Q: The target is bile acid 7-alpha dehydratase from Gammaproteobacteria: MNLEQRIARLEALEDIRQLKHRYLNACDLKQVEVIADCFAEGEVLIDYGPLGIFRERDSFVALYRELACHARVIDLHHGANPEIEVLSEDQAQGRWALWYFNVDGESGATRQLGGFYQDRYQRIAGQWKIIATCFTAHSQVARP

The starting design is an 85-residue minibinder: SKKKLSLLIDIAMFIMFNLWMDGEFYEEEDDGEIDEDDEDGMYAEAAAVLRRLEAASARGESAVEEGRRLRRLLTILLARVAARQ

Modelled complex:
Amino acid sequence: MNLEQRIARLEALEDIRQLKHRYLNACDLKQVEVIADCFAEGEVLIDYGPLGIFRERDSFVALYRELACHARVIDLHHGANPEIEVLSEDQAQGRWALWYFNVDGESGATRQLGGFYQDRYQRIAGQWKIIATCFTAHSQVARP
Amino acid sequence: SKKKLSLLIDIAMFIMFNLWMDGEFYEEEDDGEIDEDDEDGMYAEAAAVLRRLEAASARGESAVEEGRRLRRLLTILLARVAARQ
Repeated sequence: MNLEQRIARLEALEDIRQLKHRYLNACDLKQVEVIADCFAEGEVLIDYGPLGIFRERDSFVALYRELACHARVIDLHHGANPEIEVLSEDQAQGRWALWYFNVDGESGATRQLGGFYQDRYQRIAGQWKIIATCFTAHSQVARP
Repeated sequence: SKKKLSLLIDIAMFIMFNLWMDGEFYEEEDDGEIDEDDEDGMYAEAAAVLRRLEAASARGESAVEEGRRLRRLLTILLARVAARQ
């Protein structure tokens, strides 16, 4: 692998880290158009288990806009410990730990969720996008 | 309405923080008894099921069939919300 290829691989790793961080921050800040831009247009796999399985980006974004973009829903997603594998010039996958902290803006109740994302990424028109994400919860805590 | 939205948020949070790790509510169990043309009836049932599940959870009890029912009602109601574009 020549120097240019080595640099491109390292840049892909950093771009994918920024992509996932941008997605999680956009969820917390209710930046719906940024959330949408993190995914490939059209067909994706967004598997959030009991909350829903979405096979189109826009279906997920529409539901997010209706349910999560409310002052009552106060979120913080900390994605950490990424294990990212660049498979080719335009394919990658990653696993991320998540610590999710939520406050109910009306009651003050707090909730926490721990688990892992399993993601697939594709480079499309020079930009890395999420094409599949699956979250599996490992722990949960709720405090009134 | 704001009350309906608040209920959907309550249901989603209950599922996420109480039912997610059971795995069993991924199963599609269809008794064919939801009248999907009666949206207000679905919201009323979802509220009643949620209330019973919250009480069971407070007693440390599991109610798998009611959890599946709540998840099914949420799925239908969320699809209707998403279709309003």

How does it sit on the target?

A: The structures here are computed rather than measured, so every effect on binding is a prediction. Along the binder's first helix, Ser6 and Asp10 engage target Arg72, Ile9 and Met13 rest on target Val73, and Phe17 lies against target Tyr100, Arg111, Gln112 and Leu113. The following loop sets Trp20 among target residues including Tyr48, Pro50 and Phe135. The third helix meets target Leu63, Glu66 and Leu67.

Q: Binder Leu8 touches target Leu67, and binder Leu78 touches target Leu63 and Leu67. Could swapping leucine 8 to arginine and leucine 78 to lysine cost the binder some grip?

A: Yes, the predicted grip loosens greatly, and the design has no reliable placement on the target. Putting charges against a greasy patch is the likely problem, though neither swap is tested alone.

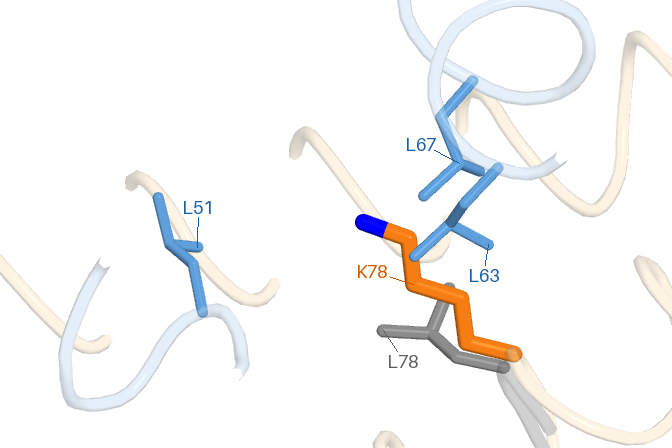
Leucine 78 to lysine, overlaid on the earlier pose, with the old side chain gray, the new one orange, and target Leu51, Leu63 and Leu67 blue. In every panel, a dashed line is a polar contact in that particular model; the discussion ignores those that don't recur across predictions.

Q: Back on the starting design, Leu5 touches target His70, and loop residue Met21 lies along target Ala137, His138 and Ser139. What are leucine 5 to phenylalanine, methionine 21 to glutamine and leucine 78 to isoleucine likely to do to binding?

A: Likely nothing, so they are set aside. Binder Phe5 and Gln21 only graze the target. Ile78 still covers both target leucines, suggesting that patch accepts a similar hydrophobic side chain.

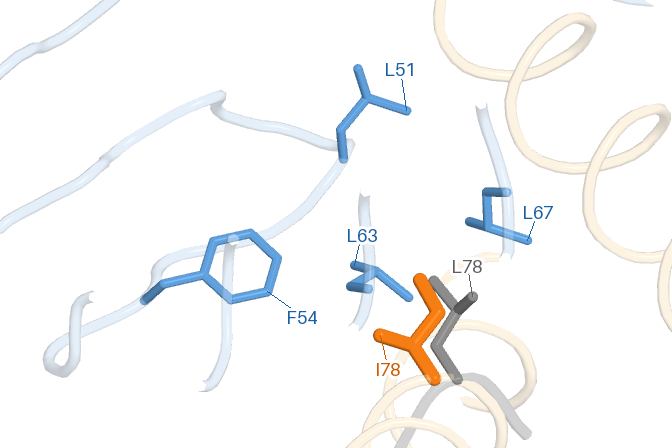
Leucine 78 to isoleucine, beside target Leu51, Phe54, Leu63 and Leu67.

Q: Binder Ile9 touches target His70 and Val73, Phe17 fills the target's Tyr100 patch, and Phe25 meets target Pro50. Assume isoleucine 9 to valine, phenylalanine 17 to isoleucine and phenylalanine 25 to tryptophan are introduced. Is binding predicted to drop?

A: No, it's predicted to stay level, and the start remains the best design so far. Val9 keeps only target Val73, Ile17 rests on target Arg111 and Ala142, and Trp25 spans target Gly49 and Pro50. The new contacts may offset the lost ones.

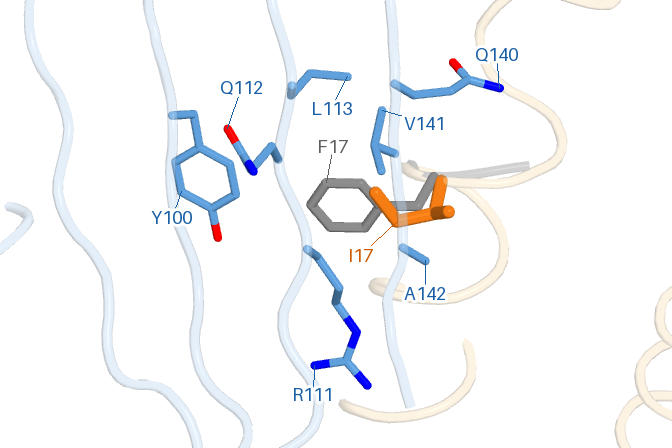
Phenylalanine 17 to isoleucine, near target Tyr100, Arg111, Leu113 and Ala142.

Q: If we swap only leucine 5 to glutamine, where it leans on target His70, does the binder hold on any differently?

A: Yes, it's predicted to hold on better, making this the best design so far. Gln5 keeps that contact and hydrogen-bonds to the backbone of target Glu66, while binder Ile9 and Ala12 reach target Leu67. A polar side chain probably suits this spot better than a greasy one.

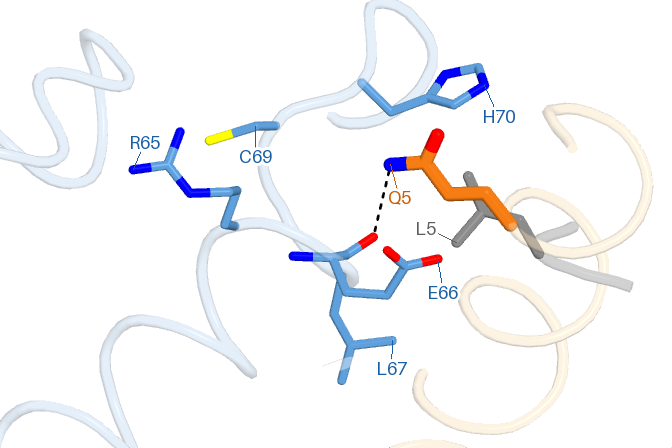
Leucine 5 to glutamine, beside target Glu66, Leu67 and His70.

Q: Binder Leu8 now touches target Glu66, and Met13 touches target Val73 and Arg111. Would leucine 8 to serine with methionine 13 to valine be a step backward?

A: Yes, predicted binding worsens sharply, with no dependable bound arrangement. Both replacements are shorter and less inclined to form helix, which may undermine the first helix and its packing. Neither is kept.

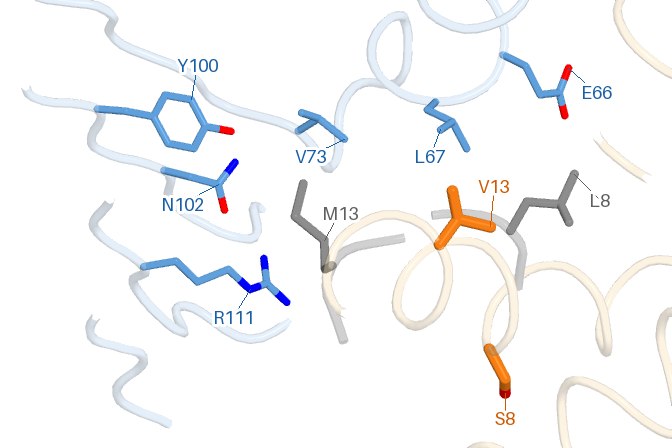
Leucine 8 to serine and methionine 13 to valine, overlaid on the earlier pose near target Glu66, Leu67, Val73 and Arg111.

Q: Binder Ser6 hydrogen-bonds to target Arg72, and third-helix Ala82 just brushes target Ala62. Could serine 6 to asparagine and alanine 82 to isoleucine cost some grip?

A: No, the modelled grip tightens, and both carry forward. Asn6 preserves the hydrogen bonds, and Ile82 settles against target Ala62 and Leu63, although Gln5 lets go of target Glu66. The added hydrophobic contact plausibly helps, but the credit belongs to the pair.

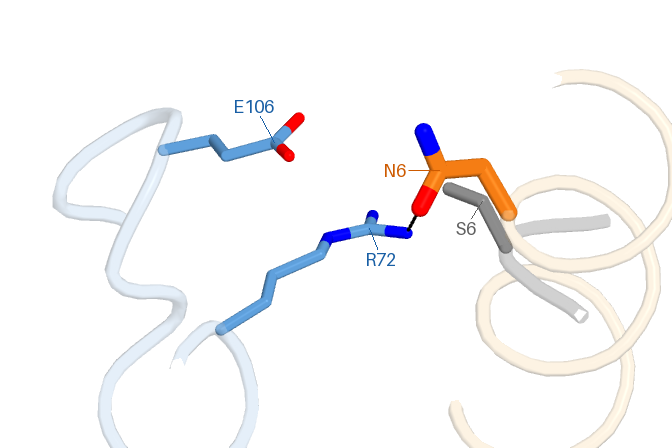
Serine 6 to asparagine, with target Arg72 and Glu106.

Q: Binder Met16 touches target Leu51 and Tyr100, while Met21 follows the target strand from Ala137 to Gln140. What are methionine 16 to glutamine and methionine 21 to glycine likely to do?

A: Likely nothing to predicted binding, and they aren't kept. Gln16 only skims the target and Gly21 makes no lasting contact, so these methionines may contribute less than their contacts suggest.

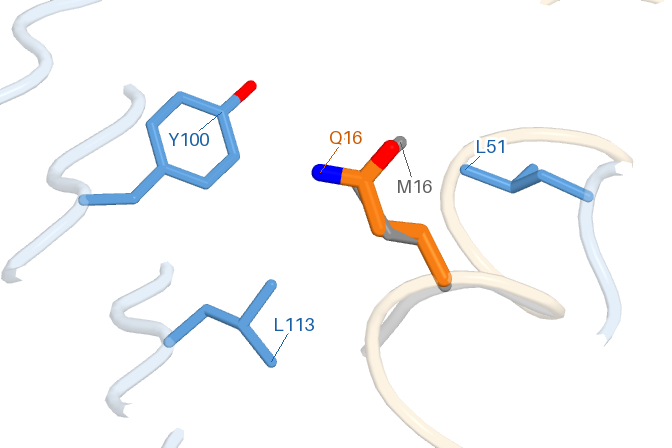
Methionine 16 to glutamine, near target Leu51, Tyr100 and Leu113.

Q: Binder Gln5 rests on target His70. Assume glutamine 5 to serine is introduced. Is binding predicted to drop?

A: No, it's predicted to stay level. Ser5 hardly reaches target Glu66 and His70, suggesting polarity matters more here than length. Gln5 stays.

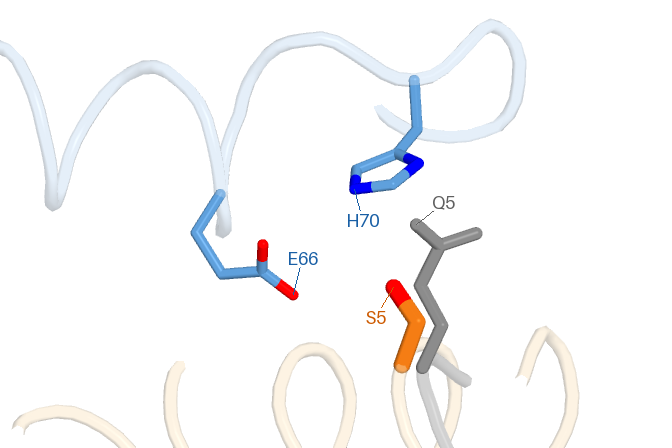
Glutamine 5 to serine, beside target Glu66 and His70.

Q: Binder Lys2, at the tip of the first helix, grazes target Glu106. If we swap lysine 2 to methionine, does the hold change?

A: Not really; it's predicted to be the same as before. Met2 finds no steady partner, and the lysine's glancing contact probably adds little. The best design so far is unchanged.

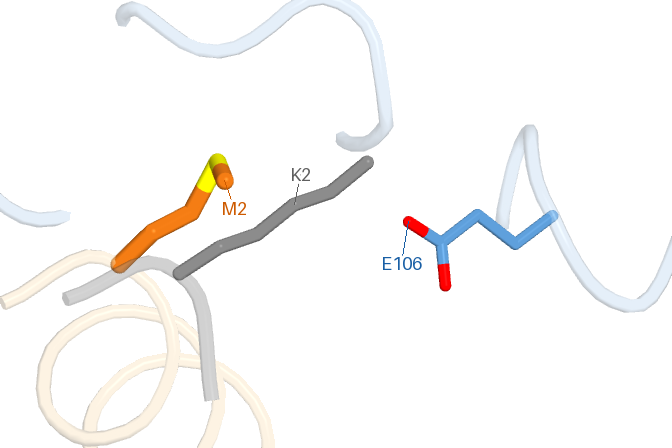
Lysine 2 to methionine, near target Glu106.

Q: Binder Ala12 touches target Leu67, and the terminal Gln85 hydrogen-bonds to target Glu66. Would alanine 12 to isoleucine with glutamine 85 to glutamate be a step backward?

A: No, the prediction is more like standing still, so neither is adopted. Ile12 shifts to target Leu51. Glu85 touches target Ala62 but brings a negative charge near target Glu66, so new packing and repulsion may cancel.

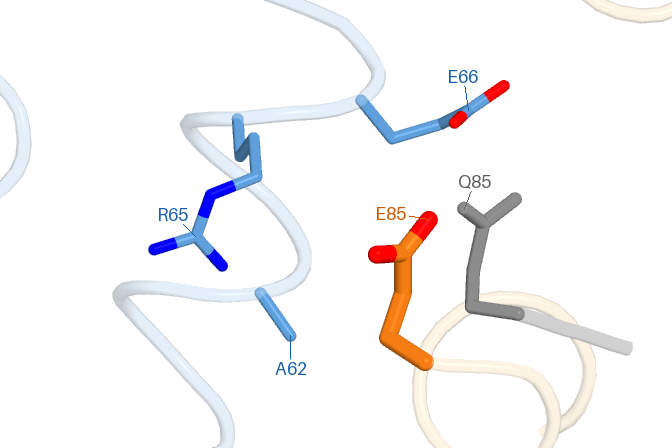
Glutamine 85 to glutamate, with target Ala62, Arg65 and Glu66.

Q: Binder Ile15 sits on target Pro50, loop residue Gly23 has no steady contact, and Gln85 still bonds to target Glu66. Could isoleucine 15 to leucine, glycine 23 to proline and glutamine 85 to glycine cost some grip?

A: No, the predicted grip tightens, and all three join the best design so far. Leu15 only brushes target Pro50, and neither Pro23 nor Gly85 holds the target. Binder Ala12 picks up target Leu51 and Tyr26 picks up target Gly49, but the contacts don't clearly explain the gain. Proline might stiffen the loop.

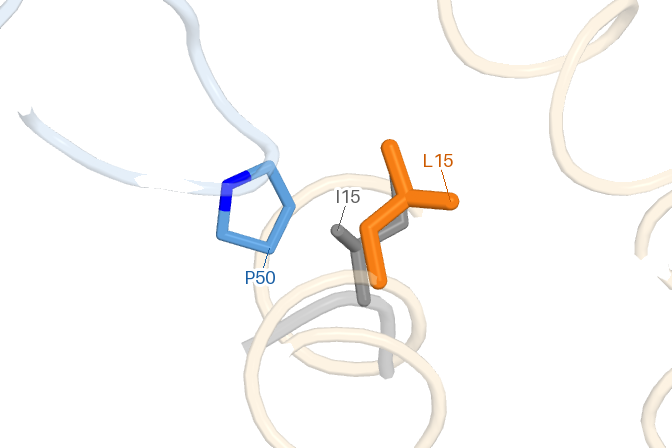
Isoleucine 15 to leucine, beside target Pro50.

Q: Binder Asn6 bonds to target Arg72, Ala12 touches target Leu51 and Leu67, and Asn18 skims target Gln140. What are asparagine 6 to serine, alanine 12 to phenylalanine and asparagine 18 to tyrosine likely to do to binding?

A: They're predicted to diminish it, so they are dropped. Ser6 keeps one hydrogen bond to target Arg72 but loses the backbone one. Phe12 touches the same leucines, and Tyr18 reaches target Ala142. Elsewhere, binder Met13 leaves target Val73, and binder Arg71 loses its bond to target Pro50. The bulky rings may nudge the helix out of place.

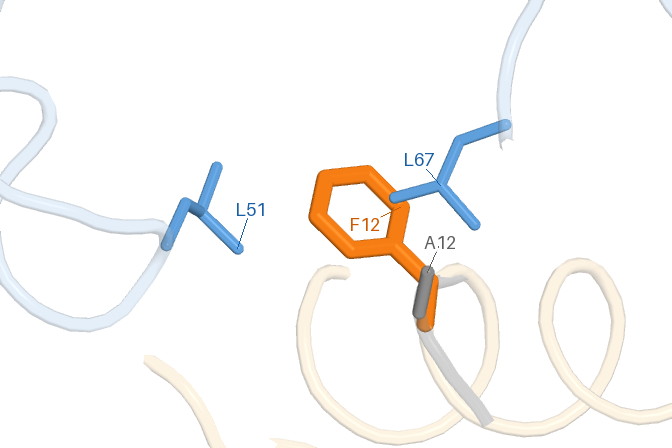
Alanine 12 to phenylalanine, with target Leu51 and Leu67.

Q: Binder Lys2 grazes target Glu106, and Ile82 rests on target Ala62. Assume lysine 2 to glutamate and isoleucine 82 to leucine are introduced. Is binding predicted to drop?

A: Yes, it's predicted to drop, and neither stays. Leu82 touches target Ala62 and Leu63, but Glu2 faces the like charge of target Glu106, and binder Ala12 loses both target leucines. Since neutral methionine is tolerated at position 2, repulsion is a likelier cause than losing lysine, though Leu82 may contribute.

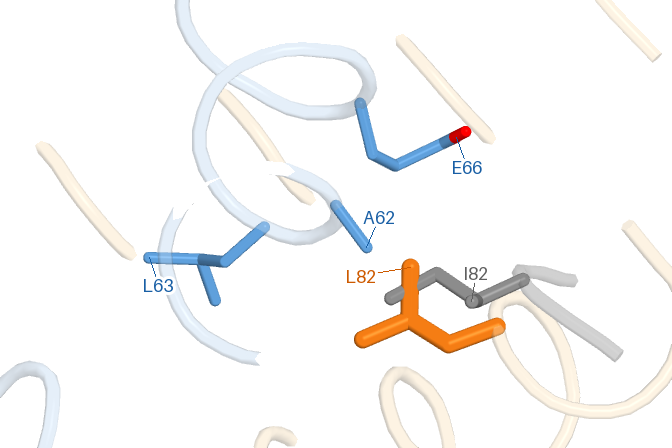
Isoleucine 82 to leucine, near target Ala62, Leu63 and Glu66.

Q: Binder Asn18 skims target Gln140, and Phe25 lies on target Pro50. If we swap asparagine 18 to histidine and phenylalanine 25 to leucine, does the binder hold on any differently?

A: Yes, it's expected to hold on better, and both carry forward. His18 makes a backbone hydrogen bond to target Gln140, which binder Phe17 gives up, and leans on target Ala142. Leu25 keeps target Pro50, now joined by binder Leu15 and Tyr26. Together the swaps may seat the helix end and loop more snugly.

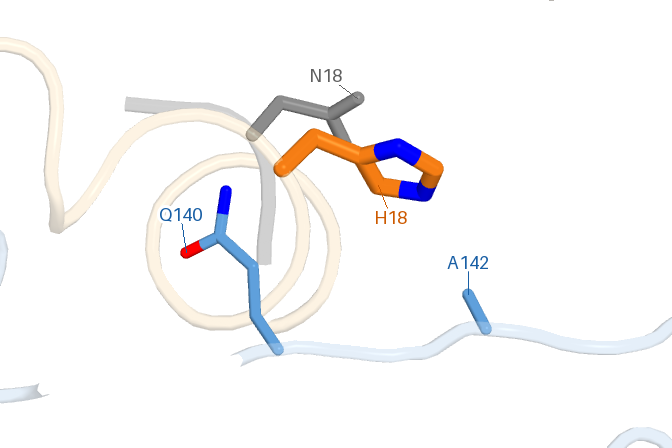
Asparagine 18 to histidine, beside target Gln140 and Ala142.

Q: Binder Met13 touches target Val73 and Arg111. Would methionine 13 to asparagine be a step backward?

A: No, predicted binding stands still, and Met13 stays. Asn13 keeps only target Arg111, so reaching target Val73 from here seems dispensable.

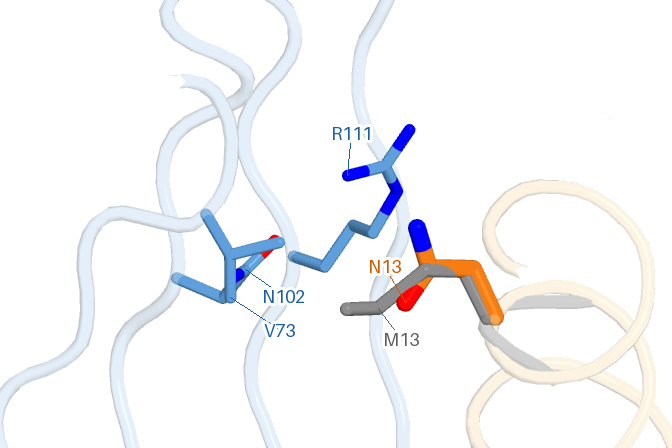
Methionine 13 to asparagine, near target Val73, Asn102 and Arg111.

Q: Binder Gln5 now touches and hydrogen-bonds to target His70. Could glutamine 5 to threonine cost some grip?

A: No, the computed grip stays as before, and Gln5 remains. Thr5 scarcely meets target His70. As with serine, a small polar residue appears sufficient.

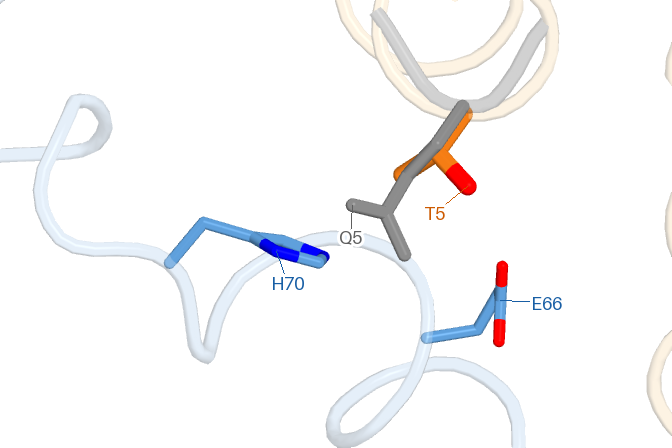
Glutamine 5 to threonine, with target Glu66 and His70.

Q: Binder Phe17 lies against target Tyr100, Arg111, Gln112 and Leu113, and Tyr26 covers target Gly49 and Pro50. What are phenylalanine 17 to leucine and tyrosine 26 to threonine likely to do to binding?

A: They're predicted to diminish it greatly, so both are discarded. Leu17 keeps only target Arg111, Thr26 only target Gly49, and His18 loses its bond to target Gln140. Removing both rings probably strips packing from two patches at once. Isoleucine at 17 is tolerated in an earlier combination, so losing that ring alone may not explain the fall.

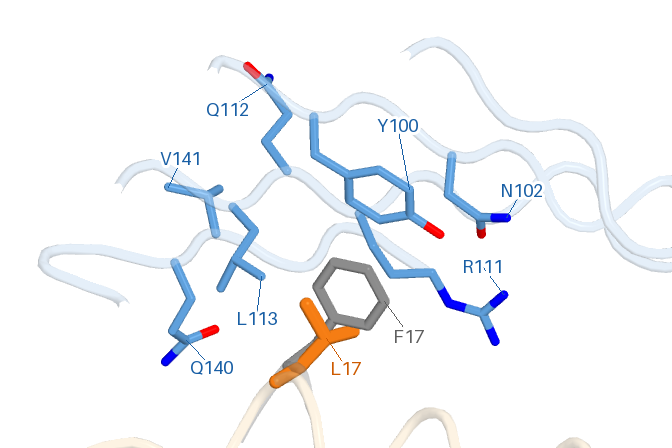
Phenylalanine 17 to leucine, among target Tyr100, Arg111, Gln112 and Leu113.

Q: Which design comes out best overall?

A: The one that adds His18 and Leu25 to the retained Gln5, Asn6, Leu15, Pro23, Ile82 and Gly85. It is predicted to bind far better than the start, with a confidently modelled interface. Its sequence is: SKKKQNLLIDIAMFLMFHLWMDPELYEEEDDGEIDEDDEDGMYAEAAAVLRRLEAASARGESAVEEGRRLRRLLTILLARVIARG

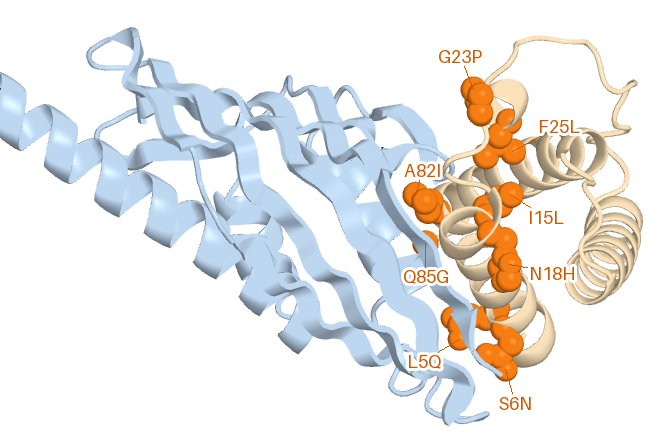
The final complex, with the target pale blue, the binder pale orange, and side chains that differ from the start as orange spheres.

Q: What does this target want from a binder?

A: The predictions favor a first helix that begins polar and continues largely hydrophobic. Binder position 5 suits glutamine, serine or threonine beside target His70, while Asn6 and Asp10 offer hydrogen bonds and a salt bridge to target Arg72. Further along, binder Ile9, Phe17 and His18 lie against the target's strands.

In the binder's loop, the favored design surrounds target Pro50 with aromatic Trp20 and Tyr26 and aliphatic Leu25, although Trp20, like Asp10, is never varied. On the third helix, hydrophobic residues at 78 and 82 cover target Ala62, Leu63 and Leu67. The binder's methionines at 13, 16 and 21 each tolerate a polar replacement.

The warnings all come from combined swaps. The predictions disfavor positive charges at binder positions 8 and 78, shrinking 8 and 13 together, an acid at 2 near target Glu106, large rings at both 12 and 18, and removing the rings at 17 and 26 together.